# Side-chain replacements in a minibinder against a Halohasta TlpA family protein

The target was a TlpA family protein disulfide reductase from Halohasta, and the starting design was a three-helix minibinder of 73 residues. All structures and binding effects described here were computed, and none was measured.

Target sequence: MNRRRLLAGLAGVGVVGGGWAASSGWAADDGAIDDTPTAEFTVETIDAPGSSAGTLTVPGNRPMLVDFVSVGCEVCSDSMPALTEFQETRRESLRFVSLSTDPVGFSVEQSSLREWWADHDGAWPLGVDSQLSVANRLDVSSVPTAVVIDSEGQIRGRTSGRKSIEKLDSLVEPVL

Starting design: SPKELIEFLQDSFEYAQSMVSNEEQIKDFEKLHPVYVQLIFLIKSGDDSEETIEEIKELFKEFIELFEKIVNQ

Binder helix 2 lay across the target's 101–107 and 130–143 stretches. Its H33 and Y36 hydrogen-bonded to target backbone, its F41 rested on target L132 and V140 through V143, and its K44 formed a salt bridge with target D139. Helix 1 and the following loop reached target F106 and Q131, while helices 1 and 3 both met the target's largely nonpolar N-terminal region, including L6, L10 and V13.

1. In terms of predicted binding, F41Y+I56F was a large step backward from the starting design. The pair added a hydroxyl to the helix 2 ring facing target V140 and V143, and enlarged a helix 3 side chain lying against target W26. Either could have crowded its site, but the variant could not be placed reliably on the target, so the cause stayed open. The start remained the working design.

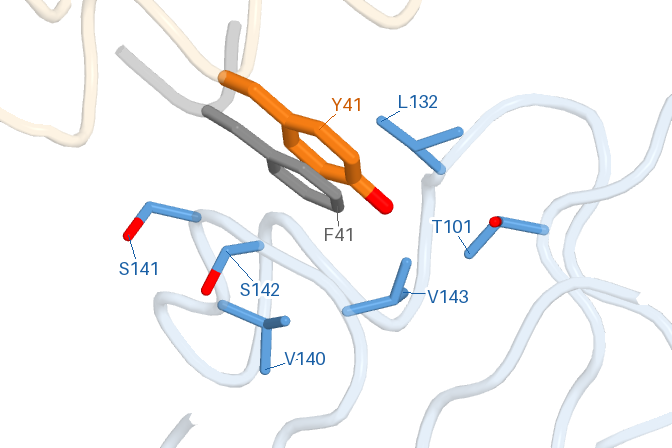
F41Y is shown near target L132 and V140 through V143, with the old side chain gray, the new one orange and target residues blue. Here and below, any dashes link polar atoms that lie close in one sampled model; a bond that most other predictions lack is treated as absent in the text.

2. Summed up briefly, the prediction for H33A+I56M was much worse. Binder H33 had hydrogen-bonded to the backbone of target T101 and S130, which an alanine side chain cannot do, while methionine put a more flexible chain in place of the isoleucine against target W26. No dependable binding arrangement emerged, and neither replacement could be blamed alone.

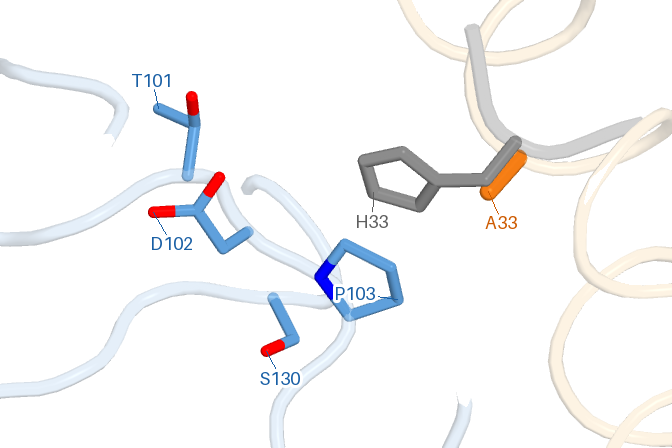
H33A is shown with target T101, D102, P103 and S130.

3. For the H33R+S45N variant, predicted affinity declined sharply. Arginine can donate hydrogen bonds but may have been too long for the histidine's site beside target T101 and P103. Binder S45, farther along helix 2, had only grazed target S141. The model gave no trustworthy placement to check this reasoning, and both replacements were dropped.

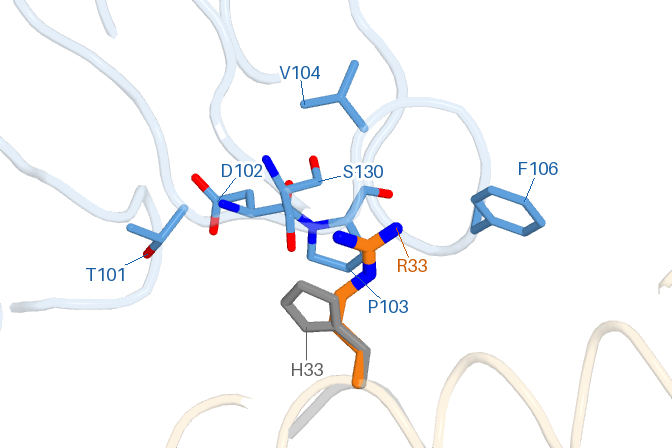
H33R is shown near target T101, P103, F106 and S130, with the variant laid onto the earlier design's pose.

4. In terms of computed binding, F13Y was an improvement, and it entered the working design. This helix 1 ring lay against target Q131 with or without the hydroxyl. The binder shifted, its H33 traded a hydrogen bond to target S130 for a packing contact, and its F8 eased away from target G9. Tyrosine may suit the polar surroundings better, though it formed no new hydrogen bond.

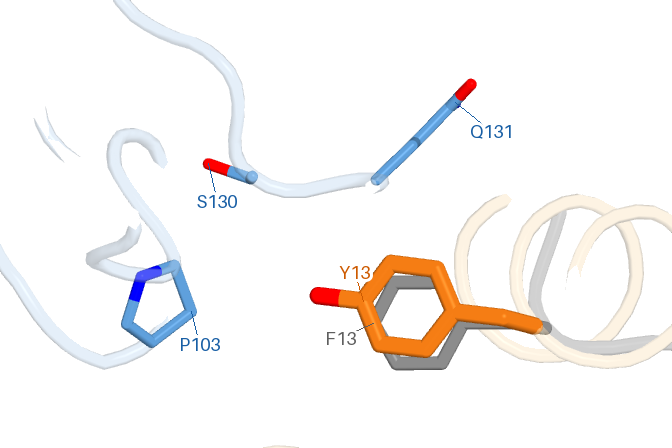
F13Y is shown with target P103, S130 and Q131.

5. In a word, the prediction for F8Y+F60Q was neutral. Binder F8 in helix 1 had been brushing target G9 and L10, and tyrosine found no lasting contact. In helix 3, F60 had no steady partner at this stage, and glutamine just reached target V15 as the binder shifted. Perhaps there was little to lose at either site. The working design was unchanged.

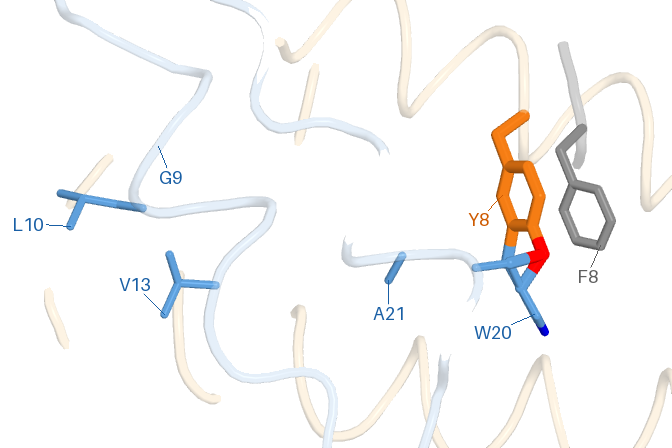
F8Y is shown with target G9, L10, V13 and W20.

6. For the Q10N+N72Q variant, modelled affinity fell steeply. Both replacements kept an amide, shortening the helix 1 side chain near target Q131 and L132 and lengthening the helix 3 side chain near target R3. The original contacts were faint and did not explain so large a loss. The variant had no reliable placement and was set aside.

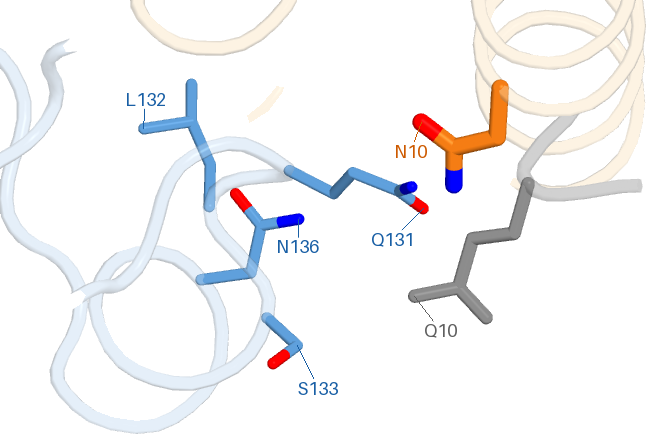
Q10N is shown with target Q131, L132, S133 and N136.

7. In terms of predicted binding, P34S+S45A was a gain, and both replacements were carried forward. Binder position 34 had no steady target contact before or after, and position 45 still only skimmed target S141. The binder shifted, bringing its I43 against target W26. Proline disrupts helices and alanine favors them, so a better-formed helix 2 is plausible, although neither replacement was tested alone.

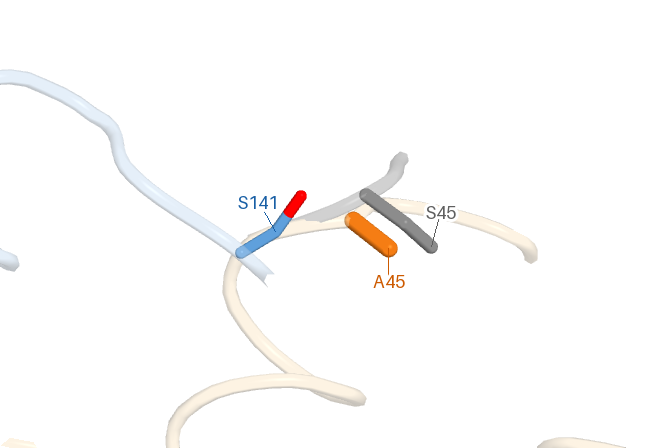
S45A is shown beside target S141.

8. The computed verdict on L5K was, in a word, neutral. Leucine in helix 1 had scarcely reached target V13, whereas lysine lay against target W20 and W26 and hydrogen-bonded to the backbone of target S24. As the binder moved, its P2 left target W20 for G25, A27 and A28, and its I53 lost target A21. Gains and losses may have cancelled, and the working design kept leucine.

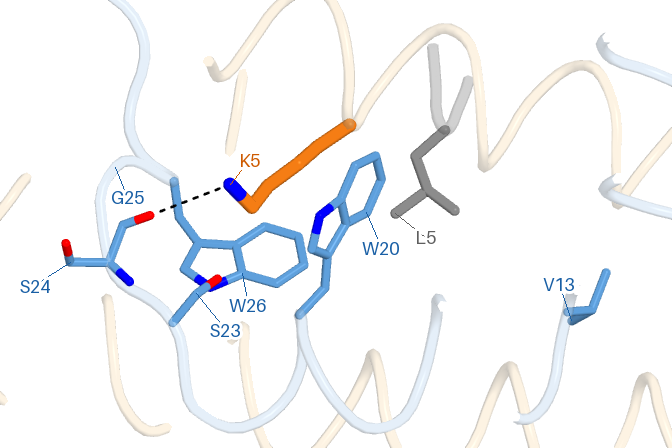
L5K is shown with target V13, W20, S24 and W26.

9. For the F41M+E68Q variant, expected affinity dropped greatly. Methionine at binder position 41 retained target V140, S141 and S142 but lost L132 and V143, suggesting that a flexible chain covered this patch less well than a broad ring. Position 68 in helix 3 made no steady contact in either form, though its lost charge could also have mattered. Neither replacement was kept.

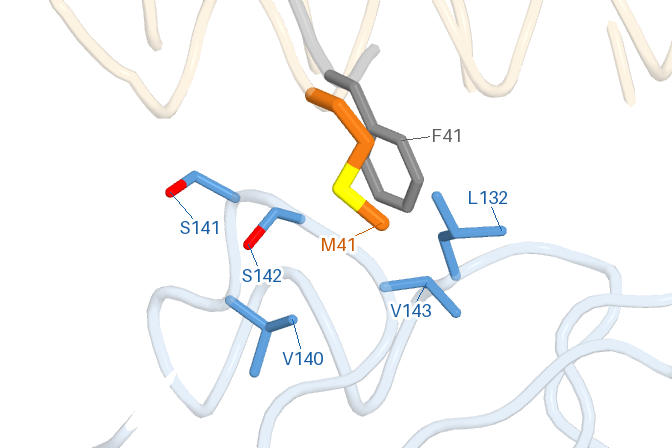
F41M is shown with target L132 and V140 through V143.

10. In terms of modelled binding, A45N+I64M was a major setback from the working design. Asparagine made fuller contact with target S141, but methionine in helix 3 gave up the isoleucine's contact with target L10. The binder shifted, and its P2, F41 and I53 lost target W26, V140 and A21, respectively. The lost nonpolar packing probably outweighed the gain.

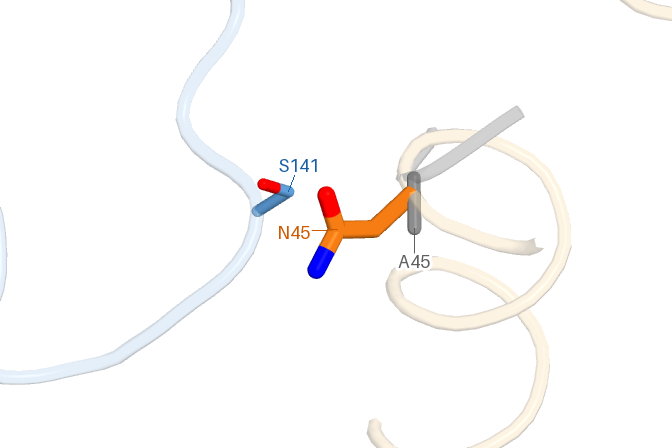
A45N is shown beside target S141, with the old binder laid onto the new pose.

11. In one word, the prediction for I40F was better. Isoleucine in helix 2 had touched only target L132, while phenylalanine also reached A135 and N136, apparently filling available space. Binder Q10 gained a hydrogen bond to the backbone of target L132, although binder V37 and F41 no longer packed against that leucine. F40 joined the working design.

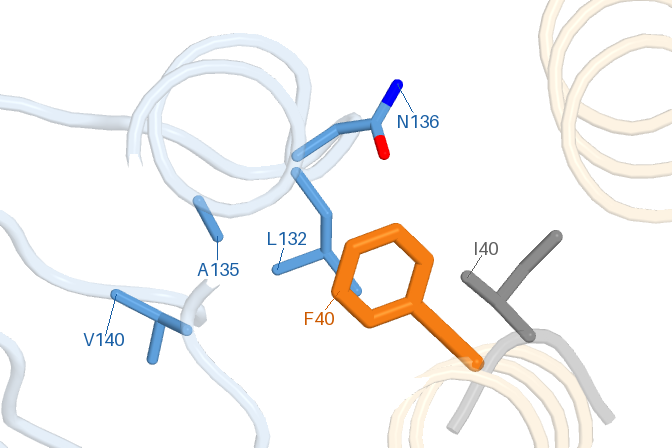
I40F is shown with target L132, A135, N136 and V140.

12. For the Q10K+D48E variant, predicted affinity declined. Binder Q10 had hydrogen-bonded to the backbone of target Q131 and L132, whereas lysine merely leaned on target S133. Glutamate at binder loop position 48 gained a hydrogen bond to target S24, but binder P2 and I43 both lost target W26. The new bond seemingly did not repay these losses, and the pair was discarded.

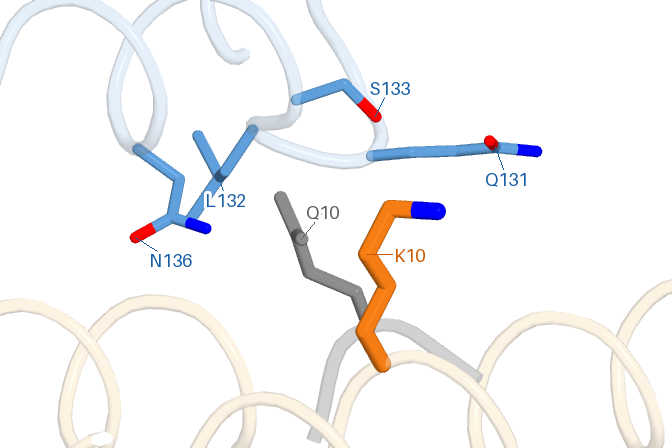
Q10K is shown with target Q131, L132 and S133.

13. In terms of computed binding, V37I was a step backward from the working design. Valine in helix 2 had lightly touched target T101 and L132, and the larger isoleucine settled against L132. The contacts did not explain the decline, a reminder that fuller contact need not mean a better prediction.

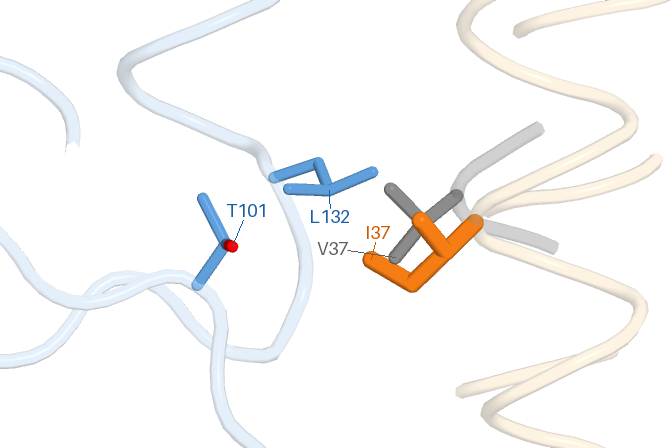
V37I is shown with target T101 and L132.

14. Put in a word, the prediction for L5K+E14K was better, and both helix 1 lysines were kept. Binder K5 retained leucine's contact with target W20, added W26 and hydrogen-bonded to S23. Binder K14 rested on target Q131, which glutamate had only grazed. Elsewhere, binder K44 gained a hydrogen bond to the backbone of target N136, and binder F60 met target W20. Lysine's long chain and positive charge can suit tryptophan rings, but L5K alone had been neutral in an earlier design, so the credit belonged to the pair.

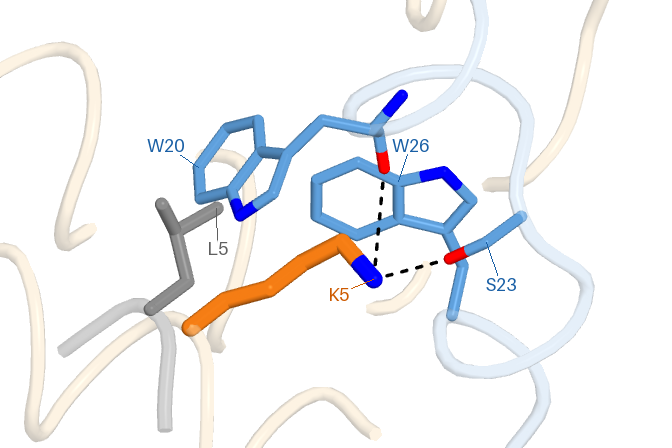
L5K is shown with target W20, S23 and W26.

15. For the F40Y+I53N variant, modelled affinity fell sharply. Tyrosine kept the ring's packing and added hydrogen bonds to the backbone of target A135, N136 and V140. Asparagine in helix 3, however, lost isoleucine's contact with target W26, and the shifted binder's K5 lost target S23 and W26. Disruption around that tryptophan may have dominated, though burying a hydroxyl could also have been costly. The working design stayed as it was.

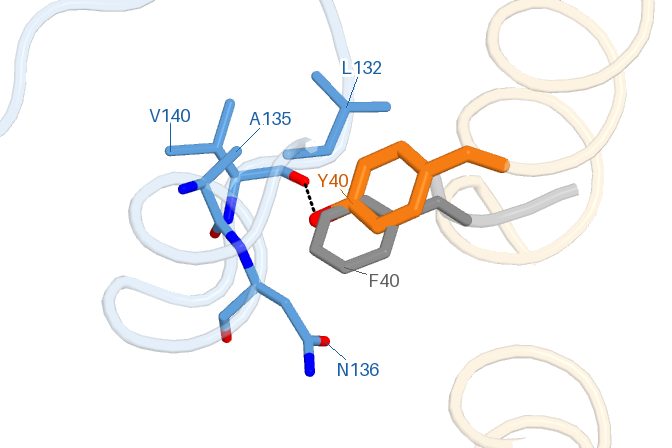
F40Y is shown with target L132, A135, N136 and V140.

16. In terms of predicted binding, Y13F was a large step backward, so tyrosine stayed. Phenylalanine still lay against target Q131, while binder H33 regained its hydrogen bond to the backbone of target S130 and lost its packing there. This mirrored variant 4 and again showed that the hydroxyl mattered to the prediction, though the ring's own contacts did not reveal why.

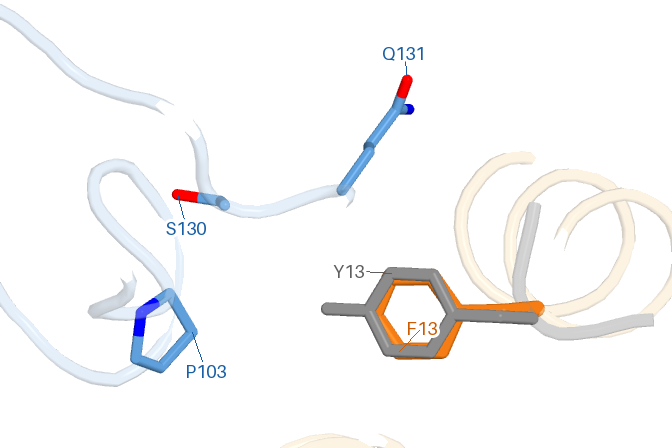
Y13F is shown with target P103, S130 and Q131.

17. Reduced to a word, the prediction for P2N was neutral. Proline at the start of helix 1 had touched target G25, and asparagine found no steady partner. Binder K5, I43 and K57 also lost contacts with target S23, W26 and A21, respectively, suggesting that these particular contacts contributed little. The working design kept proline.

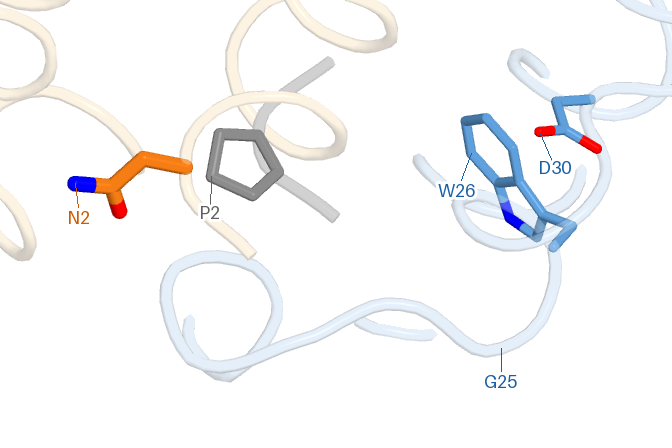
P2N is shown with target G25, W26 and D30.

The best design overall came from variant 14 and carried L5K+F13Y+E14K+P34S+I40F+S45A. It was predicted to bind far better than the start, with a confidently modelled interface.

Final design: SPKEKIEFLQDSYKYAQSMVSNEEQIKDFEKLHSVYVQLFFLIKAGDDSEETIEEIKELFKEFIELFEKIVNQ

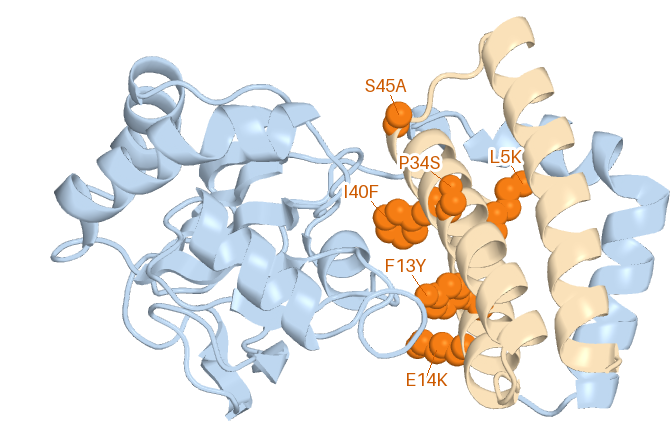
The whole final complex is shown with the target pale blue, the binder pale orange and the side chains that differ from the start as orange spheres.

Against this target, the predictions favored a binder anchored by helix 2, with phenylalanine at 40 against target L132, A135 and N136, and phenylalanine at 41 against target V140 through V143. Around these rings, binder Q10, H33 and Y36 supplied hydrogen bonds to target backbone and K44 paired with target D139, though Y36 and K44 were never varied. Tyrosine at binder position 13, beside target Q131, was the best-supported preference because it held in both directions. Lysines at 5 and 14 were favored as a pair, as were serine at 34 and alanine at 45. On helix 3, the best design retained isoleucines at 53 and 56 against target W26 and at 64 against target L10.

The predictions argued directly against phenylalanine at binder position 13 and isoleucine at 37. Replacing binder Q10, H33, F41 or those helix 3 isoleucines also fared poorly, as did tyrosine at 40 and asparagine at 45, but those warnings came only from paired replacements.